The target is the methylated-DNA-[protein]-cysteine S-methyltransferase DNA binding domain-containing protein from Chloroflexota, possibly just one domain of it.

Target sequence: MAKSRSDEQLTYDVFDTDMGWVAIVGGDQGIVRASLPEATPETALDFVQPEVSMAIHSPDEYVDARMLIAAYCAGEAVDLTNIPIDTRDATPFTRNAWEACRSIPAGETRSYGWLAEQAGNVKAARGAGQAMARNKLALLVPCHRVVSSTGALHGFGGAGLPLKSRLLGMEANR

Starting minibinder: SSSSSSSLSSAEAALEARRRRRRRLALERARSYRDFFDRYGDDEGEGEGADDEDDELFWASLERIFDLKDRIFSLLANL

The two are predicted to dock like this:
Amino acid sequence: MAKSRSDEQLTYDVFDTDMGWVAIVGGDQGIVRASLPEATPETALDFVQPEVSMAIHSPDEYVDARMLIAAYCAGEAVDLTNIPIDTRDATPFTRNAWEACRSIPAGETRSYGWLAEQAGNVKAARGAGQAMARNKLALLVPCHRVVSSTGALHGFGGAGLPLKSRLLGMEANR
Amino acid sequence: SSSSSSSLSSAEAALEARRRRRRRLALERARSYRDFFDRYGDDEGEGEGADDEDDELFWASLERIFDLKDRIFSLLANL
Repeated sequence: MAKSRSDEQLTYDVFDTDMGWVAIVGGDQGIVRASLPEATPETALDFVQPEVSMAIHSPDEYVDARMLIAAYCAGEAVDLTNIPIDTRDATPFTRNAWEACRSIPAGETRSYGWLAEQAGNVKAARGAGQAMARNKLALLVPCHRVVSSTGALHGFGGAGLPLKSRLLGMEANR
Repeated sequence: SSSSSSSLSSAEAALEARRRRRRRLALERARSYRDFFDRYGDDEGEGEGADDEDDELFWASLERIFDLKDRIFSLLANL
């Protein structure tokens, strides 16, 4: 199993974006936890518990990540896969599922079955679903790009694009 | 509240309604998330469902979590 990072000092930042407040926590190898945008800094920090309780506030360590995340939240076409993440605390299956999820290009979707196959167990579609629900790295692991074929569309009837991609595209055309 | 609403424009009222909807959805998402992990835990992901009905419940519960997440995103962004 992957080794825990037991002796690393965690750091964090919390910052405002056009979509709300985002909190991130990281160590020597990258970000270990990231919140969705939230209404307040307090709720963003709650999302990154317990890691943030062991972390020192160190915004200067996160200038690049903060700029990329803020640009993404402002609707810019940025590549968040350049932000280092540290998934050593996840099981090998979950880590592989998160990495495969990161490989899905913006504007595309994949099934849970595809994700399970990429993660090394074609029979573990439910496990892939749990890996996405367990996602501790909001936005950085873009779980919204993984969909079921039956639940992907409401009112559109298209090629299985996630609702978020459609709404972002609609707002970008205004 | 009643008297403060008499001074709000249509745009301000719409923004306030979006904020209220977002808060409701966030709370519903938190409940759905808690219920999902209480039922399925970490170990169930590599196992099989108990039967077809349980498998349908699993996928519906998971889809609910992500549907609520996407709806919250839609209400947060200027996008």

Every structure, gain, loss and tie described here is computed rather than measured.

The first variant combines Glu46Asp, Asp55Met, Asp67Glu and Ser74Thr, and it ranks lower than the starting design. In the parent sequence, Asp55 on the binder's second helix forms a salt bridge with target Arg126, which methionine cannot do. Binder Glu46 only grazes target Gln130, and the other two positions have no consistent contact. The lost charge pair may matter, but the variant cannot be placed reliably and no edit is isolated.

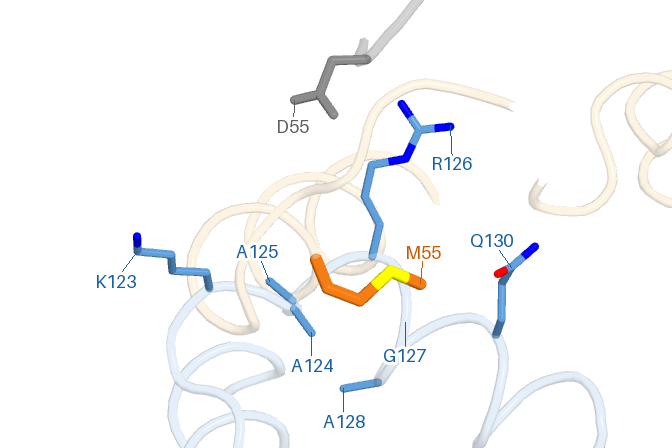
Asp55Met overlaid on the earlier pose near target Arg126 and Gln130, with the old side chain in gray, the new one in orange and target residues in blue. Here and below, any dashes link polar atoms that lie close in one sampled model; the text counts only contacts that most of the models share.

Phe58His comes out behind in the prediction. Phe58, on the second helix, lies against target Arg126 and Gln130, whose long side chains offer a flat ring some surface to cover. Histidine is smaller and more polar and probably does this less well, although the variant's pose is too uncertain to tell.

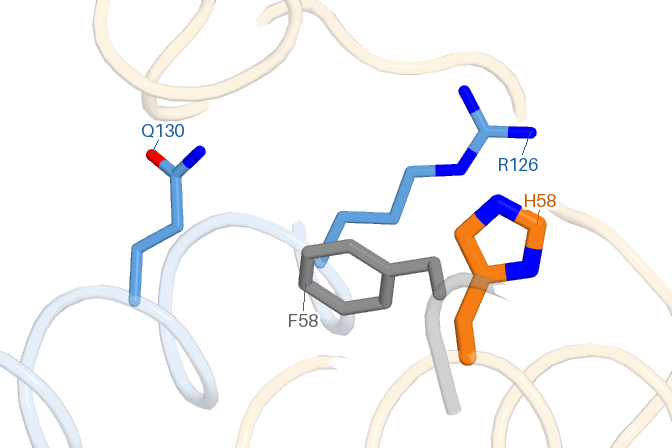
Phe58His beside target Arg126 and Gln130.

Arg22Glu, Gly49Tyr and Leu79Phe together rank about level with the parent sequence, which is kept. Arg22, on the first helix, touches target Glu38 and Ala39 and forms a salt bridge with Glu38. Binder Gly49 skims target Arg126, and Leu79 has no lasting contact. Reversing the charge at position 22 might be expected to hurt, and with no dependable pose the tie goes unexplained.

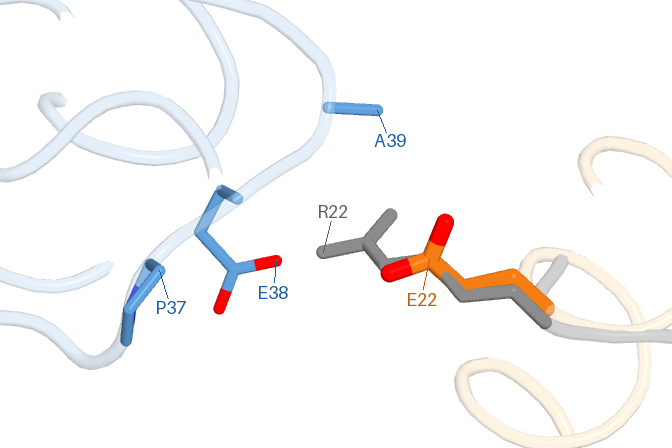
Arg22Glu overlaid on the earlier pose, near target Pro37, Glu38 and Ala39.

Glu63Ala is favored by the calculation and becomes the parent sequence. The glutamate, on the second helix, hardly reaches target Ser148, whereas the alanine rests against target Phe156. A small nonpolar group plausibly suits this aromatic neighbor better than an unpaired charge. The gain comes even though binder Gly41 loses its backbone hydrogen bond to target Gln130 and binder Asp42 loses its salt bridge with target Arg134.

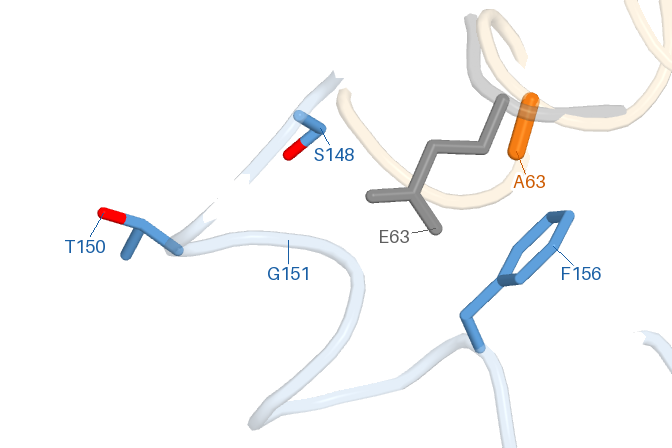
Glu63Ala with target Ser148 and Phe156.

With Leu76Ala, the design ranks far lower. Leu76, near the end of the second helix, sits against target Pro37, and the alanine variant has no well-defined pose. In this parent sequence, the leucine may supply nonpolar contact that the end of the helix cannot spare.

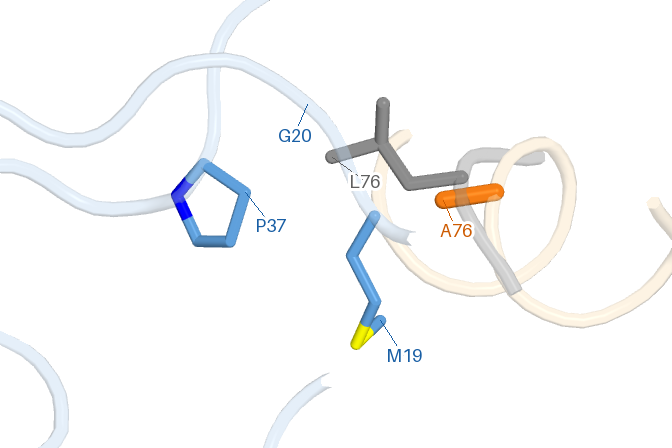
Leu76Ala overlaid on the earlier pose, near target Met19 and Pro37.

The calculation disfavors Asp67Val. Asp67, on the second helix, has no regular partner on the target, and the variant's placement is uncertain, so contacts do not explain the drop. Valine's modest helix propensity could contribute.

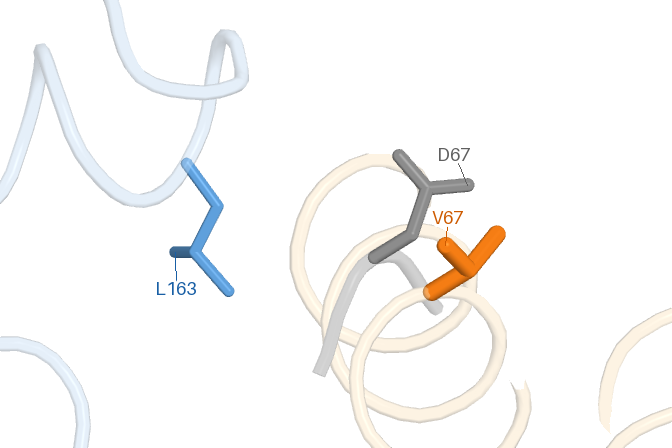
Asp67Val near target Leu163.

Asp43Leu comes out ahead in the prediction and is carried forward. In the loop between the binder's helices, Asp43 makes a backbone hydrogen bond to target Arg134. Leu43 instead lies along target Arg126 and Gln130 and makes a backbone hydrogen bond to Gln130, suggesting that this polar patch welcomes nonpolar cover.

The whole pose shifts as well. Binder Phe37 now meets target Gln130, and Gly41 replaces Tyr40 in hydrogen bonding to it, while binder Arg22 takes over from Arg29 in pairing with target Glu38. Some of the benefit may come from this rearrangement.

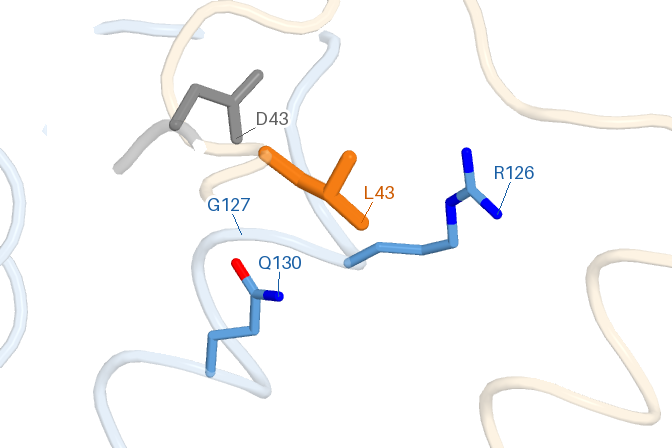
Asp43Leu with target Arg126, Gly127 and Gln130, the old binder overlaid on the new pose.

A variant with Glu46Asp, Gly47Asp, Leu76Ala and Ala77Leu ranks higher, and all four edits enter the parent sequence. In the loop, Gly47 only brushes target Lys123. Asp47 makes a backbone-to-backbone hydrogen bond with that residue, hydrogen bonds to the backbone of target Ala125 and Arg126, and forms a salt bridge with Arg126. A short acidic side chain is well suited to cap the start of this target helix. Binder residue 46 gives up its own bridge to Arg126 but still bonds to target Asn121, and now touches Lys123.

On the second helix, binder residue 76 trades target Ala39 for Glu38, and Leu77 reaches target Met19, which Ala77 did not. The new leucine or the shifted pose may explain why Leu76Ala is now tolerated, though no edit can be credited alone.

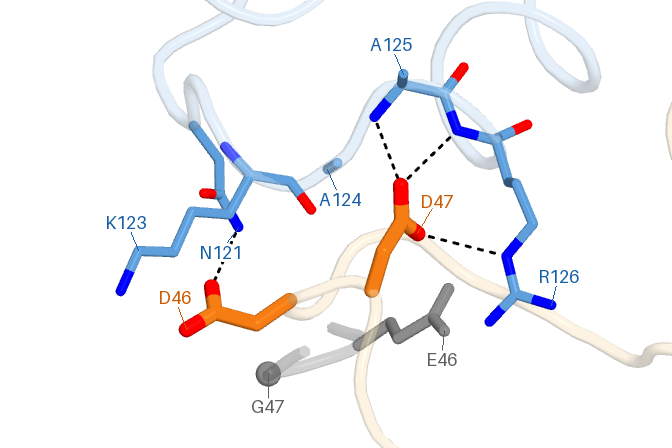
Gly47Asp and Glu46Asp with target Asn121, Lys123, Ala125 and Arg126, the old binder overlaid on the new pose.

Ile72Arg falls far behind in the prediction. Ile72, on the second helix, has no persistent target contact, while the arginine touches target Phe47 and forms a salt bridge with target Glu38. However, binder Arg22 loses its bridge to that same glutamate, and binder Ser74 loses a hydrogen bond to target Arg166. The arginine may merely displace an existing partner, while bringing charge to a spot better served by a nonpolar group.

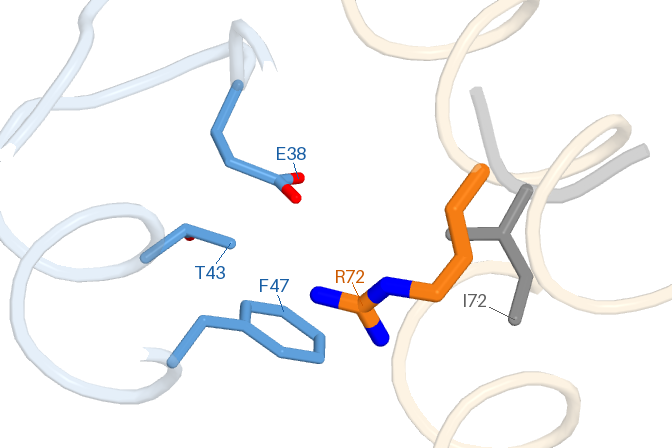
Ile72Arg among target Glu38, Thr43 and Phe47.

The combination of Leu43Ile, Glu44Gln, Trp59Leu and Asp67Asn is strongly disfavored by the calculation and yields no trustworthy pose. Trp59, on the second helix, spans target Tyr112, Ala125 and Arg126, a surface that leucine is probably too small to cover. The loop edits also alter Leu43, which covers target Arg126 and Gln130, and Glu44, which bonds to target Thr91 and Asn121. Binder Asp67 scarcely meets target Leu161. Losing the tryptophan is a plausible cause, but it is not tested separately.

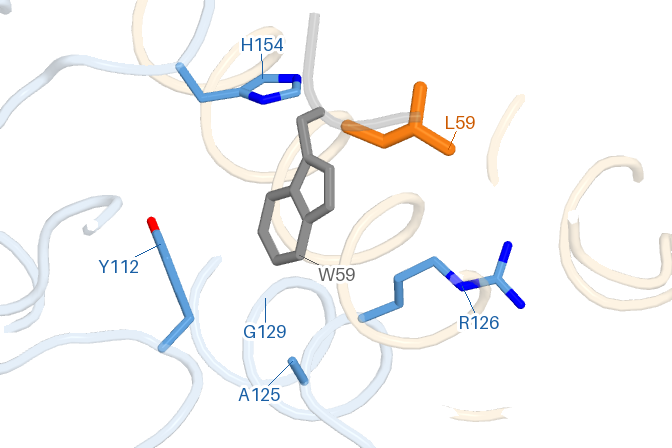
Trp59Leu overlaid on the earlier pose, with target Tyr112, Ala125, Arg126 and His154.

Ala13Arg, Arg19Lys, Asp54Glu and Leu75Val together rank higher and are all kept. Binder positions 13, 54 and 75 have no stable target contact before or after, and Lys19, on the first helix, comes just within reach of target Glu42. Elsewhere, binder Asp70 gains contact with target Leu161 and binder Ser74 loses its bond to target Arg166. These small changes do not readily account for the improvement.

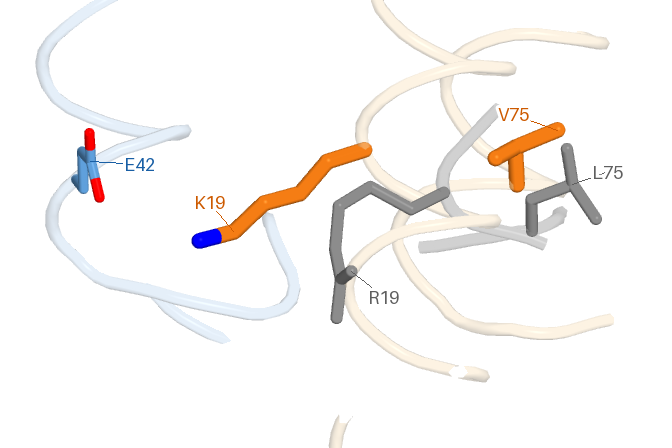
Arg19Lys and Leu75Val, shown with target Glu42.

Ile72Arg, applied to this new parent sequence, again ranks far lower. The isoleucine lightly touches target Phe47, and the arginine presses closer, this time without a salt bridge. Binder Arg22 once more loses its pairing with target Glu38, and binder Lys69 leaves target Leu36. A few contacts are gained elsewhere, but the repeated result suggests that a long, charged side chain here unsettles its neighbors.

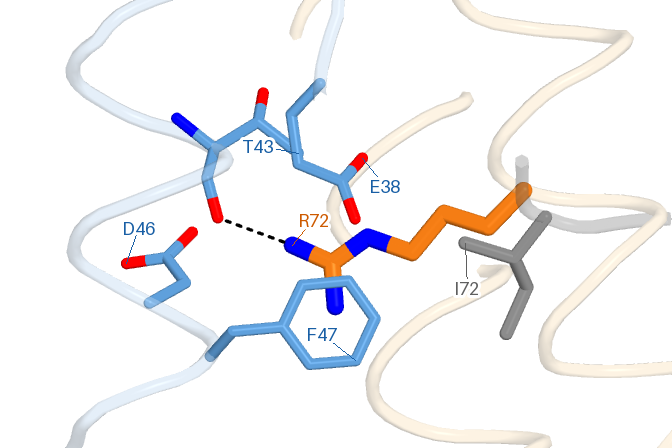
Ile72Arg near target Glu38, Thr43, Asp46 and Phe47.

For Asp70Ser, the prediction puts the design well behind. Asp70, on the second helix, nestles against target Leu161, Pro162 and Leu163 and hydrogen bonds to the backbone of Leu163, at the start of a target helix. The serine touches only target Gly160, and binder Phe73 comes away from target Pro37. Losing the backbone bond and the surrounding contact is a likely explanation in this setting.

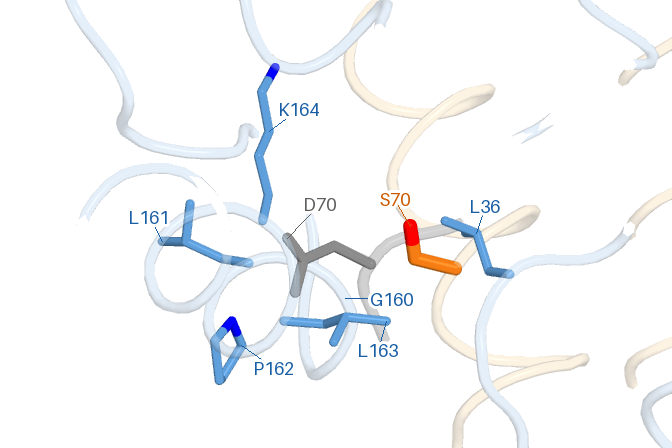
Asp70Ser beside target Gly160, Leu161, Pro162 and Leu163.

A variant carrying Tyr33Gln, Gly41Leu, Glu48Arg and Phe58Gln ranks much lower, with its position on the target unresolved. It removes two aromatic rings, Tyr33 from target Ala133 and Phe58 from target Arg126 and Gln130. It also adds bulk at Gly41, whose backbone bonds to target Gln130, and reverses the charge of Glu48 at the fringe of target Arg126. Any of these could hurt, and the result agrees with the earlier cost of a polar residue at position 58.

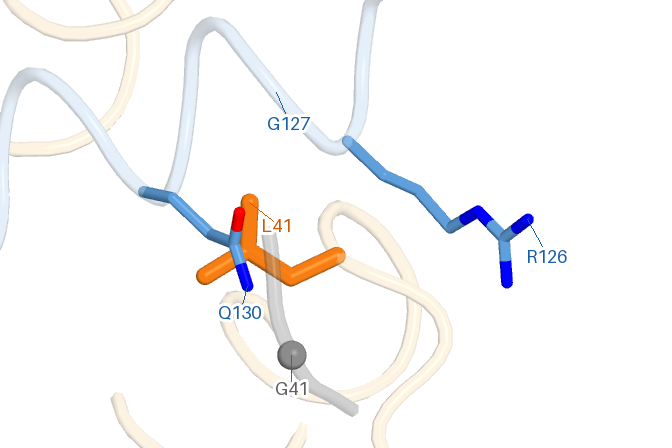
Gly41Leu overlaid on the earlier pose, near target Arg126, Gly127 and Gln130.

The calculation heavily disfavors Tyr40Ile, Asp42Pro, Leu43Phe and Gly45Tyr as a set, and no clear pose emerges. In the parent sequence, Asp42 pairs with target Arg134, while Leu43 covers target Arg126 and Gln130 and makes backbone bonds to Gly127 and Gln130. Binder Tyr40 and Gly45 make only glancing contact. A proline and two added rings may prevent the loop from taking its close-fitting shape.

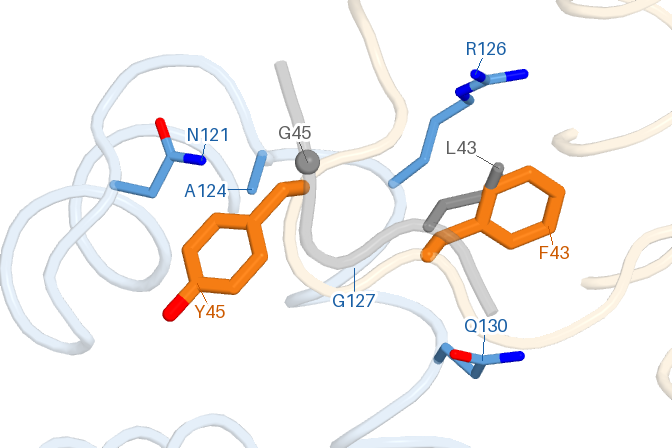
Leu43Phe and Gly45Tyr near target Asn121, Arg126, Gly127 and Gln130.

Arg22Thr, Lys69Gln and Asp70Ser together come out ahead in the prediction and give a new parent sequence. Thr22 gives up the arginine's salt bridge with target Glu38 but keeps target Thr43 and adds Phe47, which binder Ala26 now touches too. Gln69 retains the lysine's contact with target Leu36 and also reaches Leu163, a nonpolar pair that may prefer an uncharged neighbor.

Ser70 touches target Gly160 and this time keeps the hydrogen bond to the Leu163 backbone. Since Asp70Ser alone was costly, the accompanying edits appear to compensate for it or help seat it, though their shares are unknown.

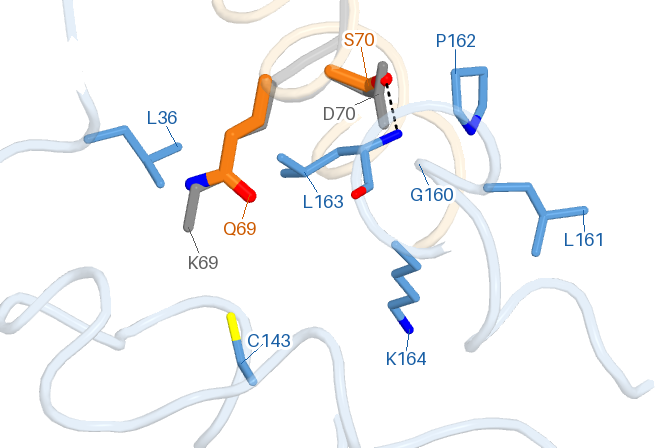
Asp70Ser and Lys69Gln with target Leu36, Gly160 and Leu163.

With Arg29Tyr, Ser70Leu, Phe73Leu and Leu77Ile, the design ranks far below the parent sequence. Leu70 touches target Leu163 and Lys164, but its side chain cannot make the serine's hydrogen bond. Leu73 keeps target Met19 and Pro37 and adds Leu167, yet loses Leu163 and Arg166. Ile77 also loses target Arg166, while binder residue 29 remains at the edge of target Ala133. The missing bond and thinner coverage may both contribute.

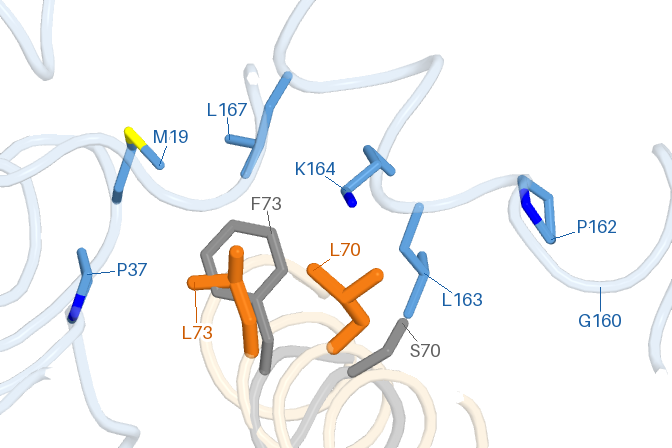
Phe73Leu and Ser70Leu among target Met19, Pro37, Leu163 and Leu167.

The best design overall is the parent sequence produced by Arg22Thr, Lys69Gln and Asp70Ser. It also carries Ala13Arg, Arg19Lys, Asp43Leu, Glu46Asp, Gly47Asp, Asp54Glu, Glu63Ala, Leu75Val, Leu76Ala and Ala77Leu. It ranks far higher than the start, and its interface is predicted with confidence.

Final sequence: SSSSSSSLSSAERALEARKRRTRRLALERARSYRDFFDRYGDLEGDDEGADDEEDELFWASLARIFDLQSRIFSVALNL

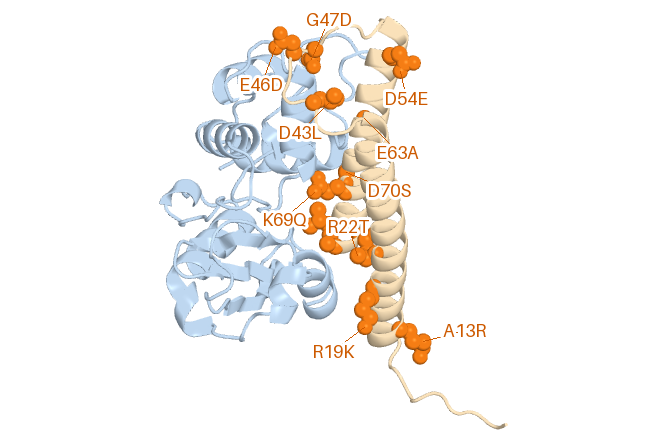
The final complex, with the target in pale blue, the binder in pale orange and side chains that differ from the start as orange spheres.

Against this target, the predictions favor nonpolar cover over the helix running from Ala125 to Arg134. Binder Tyr33, Phe36, Phe37, Leu43, Phe58, Trp59, Leu62 and Phe66 provide it, and Ala63 meets nearby target Phe156. The binder loop adds polar anchors through the backbones of Gly41 and Leu43 at target Gln130, Asp42 at target Arg134, Glu44 and Asp46 at target Asn121, and Asp47 at target Lys123 to Arg126.

Further along the second helix, the favored designs have a short hydrogen-bonding side chain at position 70, able to reach the target Leu163 backbone. The best one places Gln69 by target Leu36, and the large nonpolar Phe73 and Leu77 over target Met19 and Arg166. Its Thr22, Ala26 and Ile72 gather around target Phe47, while its Lys19 and Arg23 pair with target Glu42, and Arg23 with target Asp46 as well.

The calculations argue against arginine at binder position 72 and polar replacements for Phe58, and less directly against shrinking Trp59 or Phe73 or crowding the loop. Every variant that replaces Asp67 ranks lower, for unclear reasons. Leu76Ala and Asp70Ser are each disfavored alone yet belong to favored combinations, so such trimming is best judged together with the neighboring residues.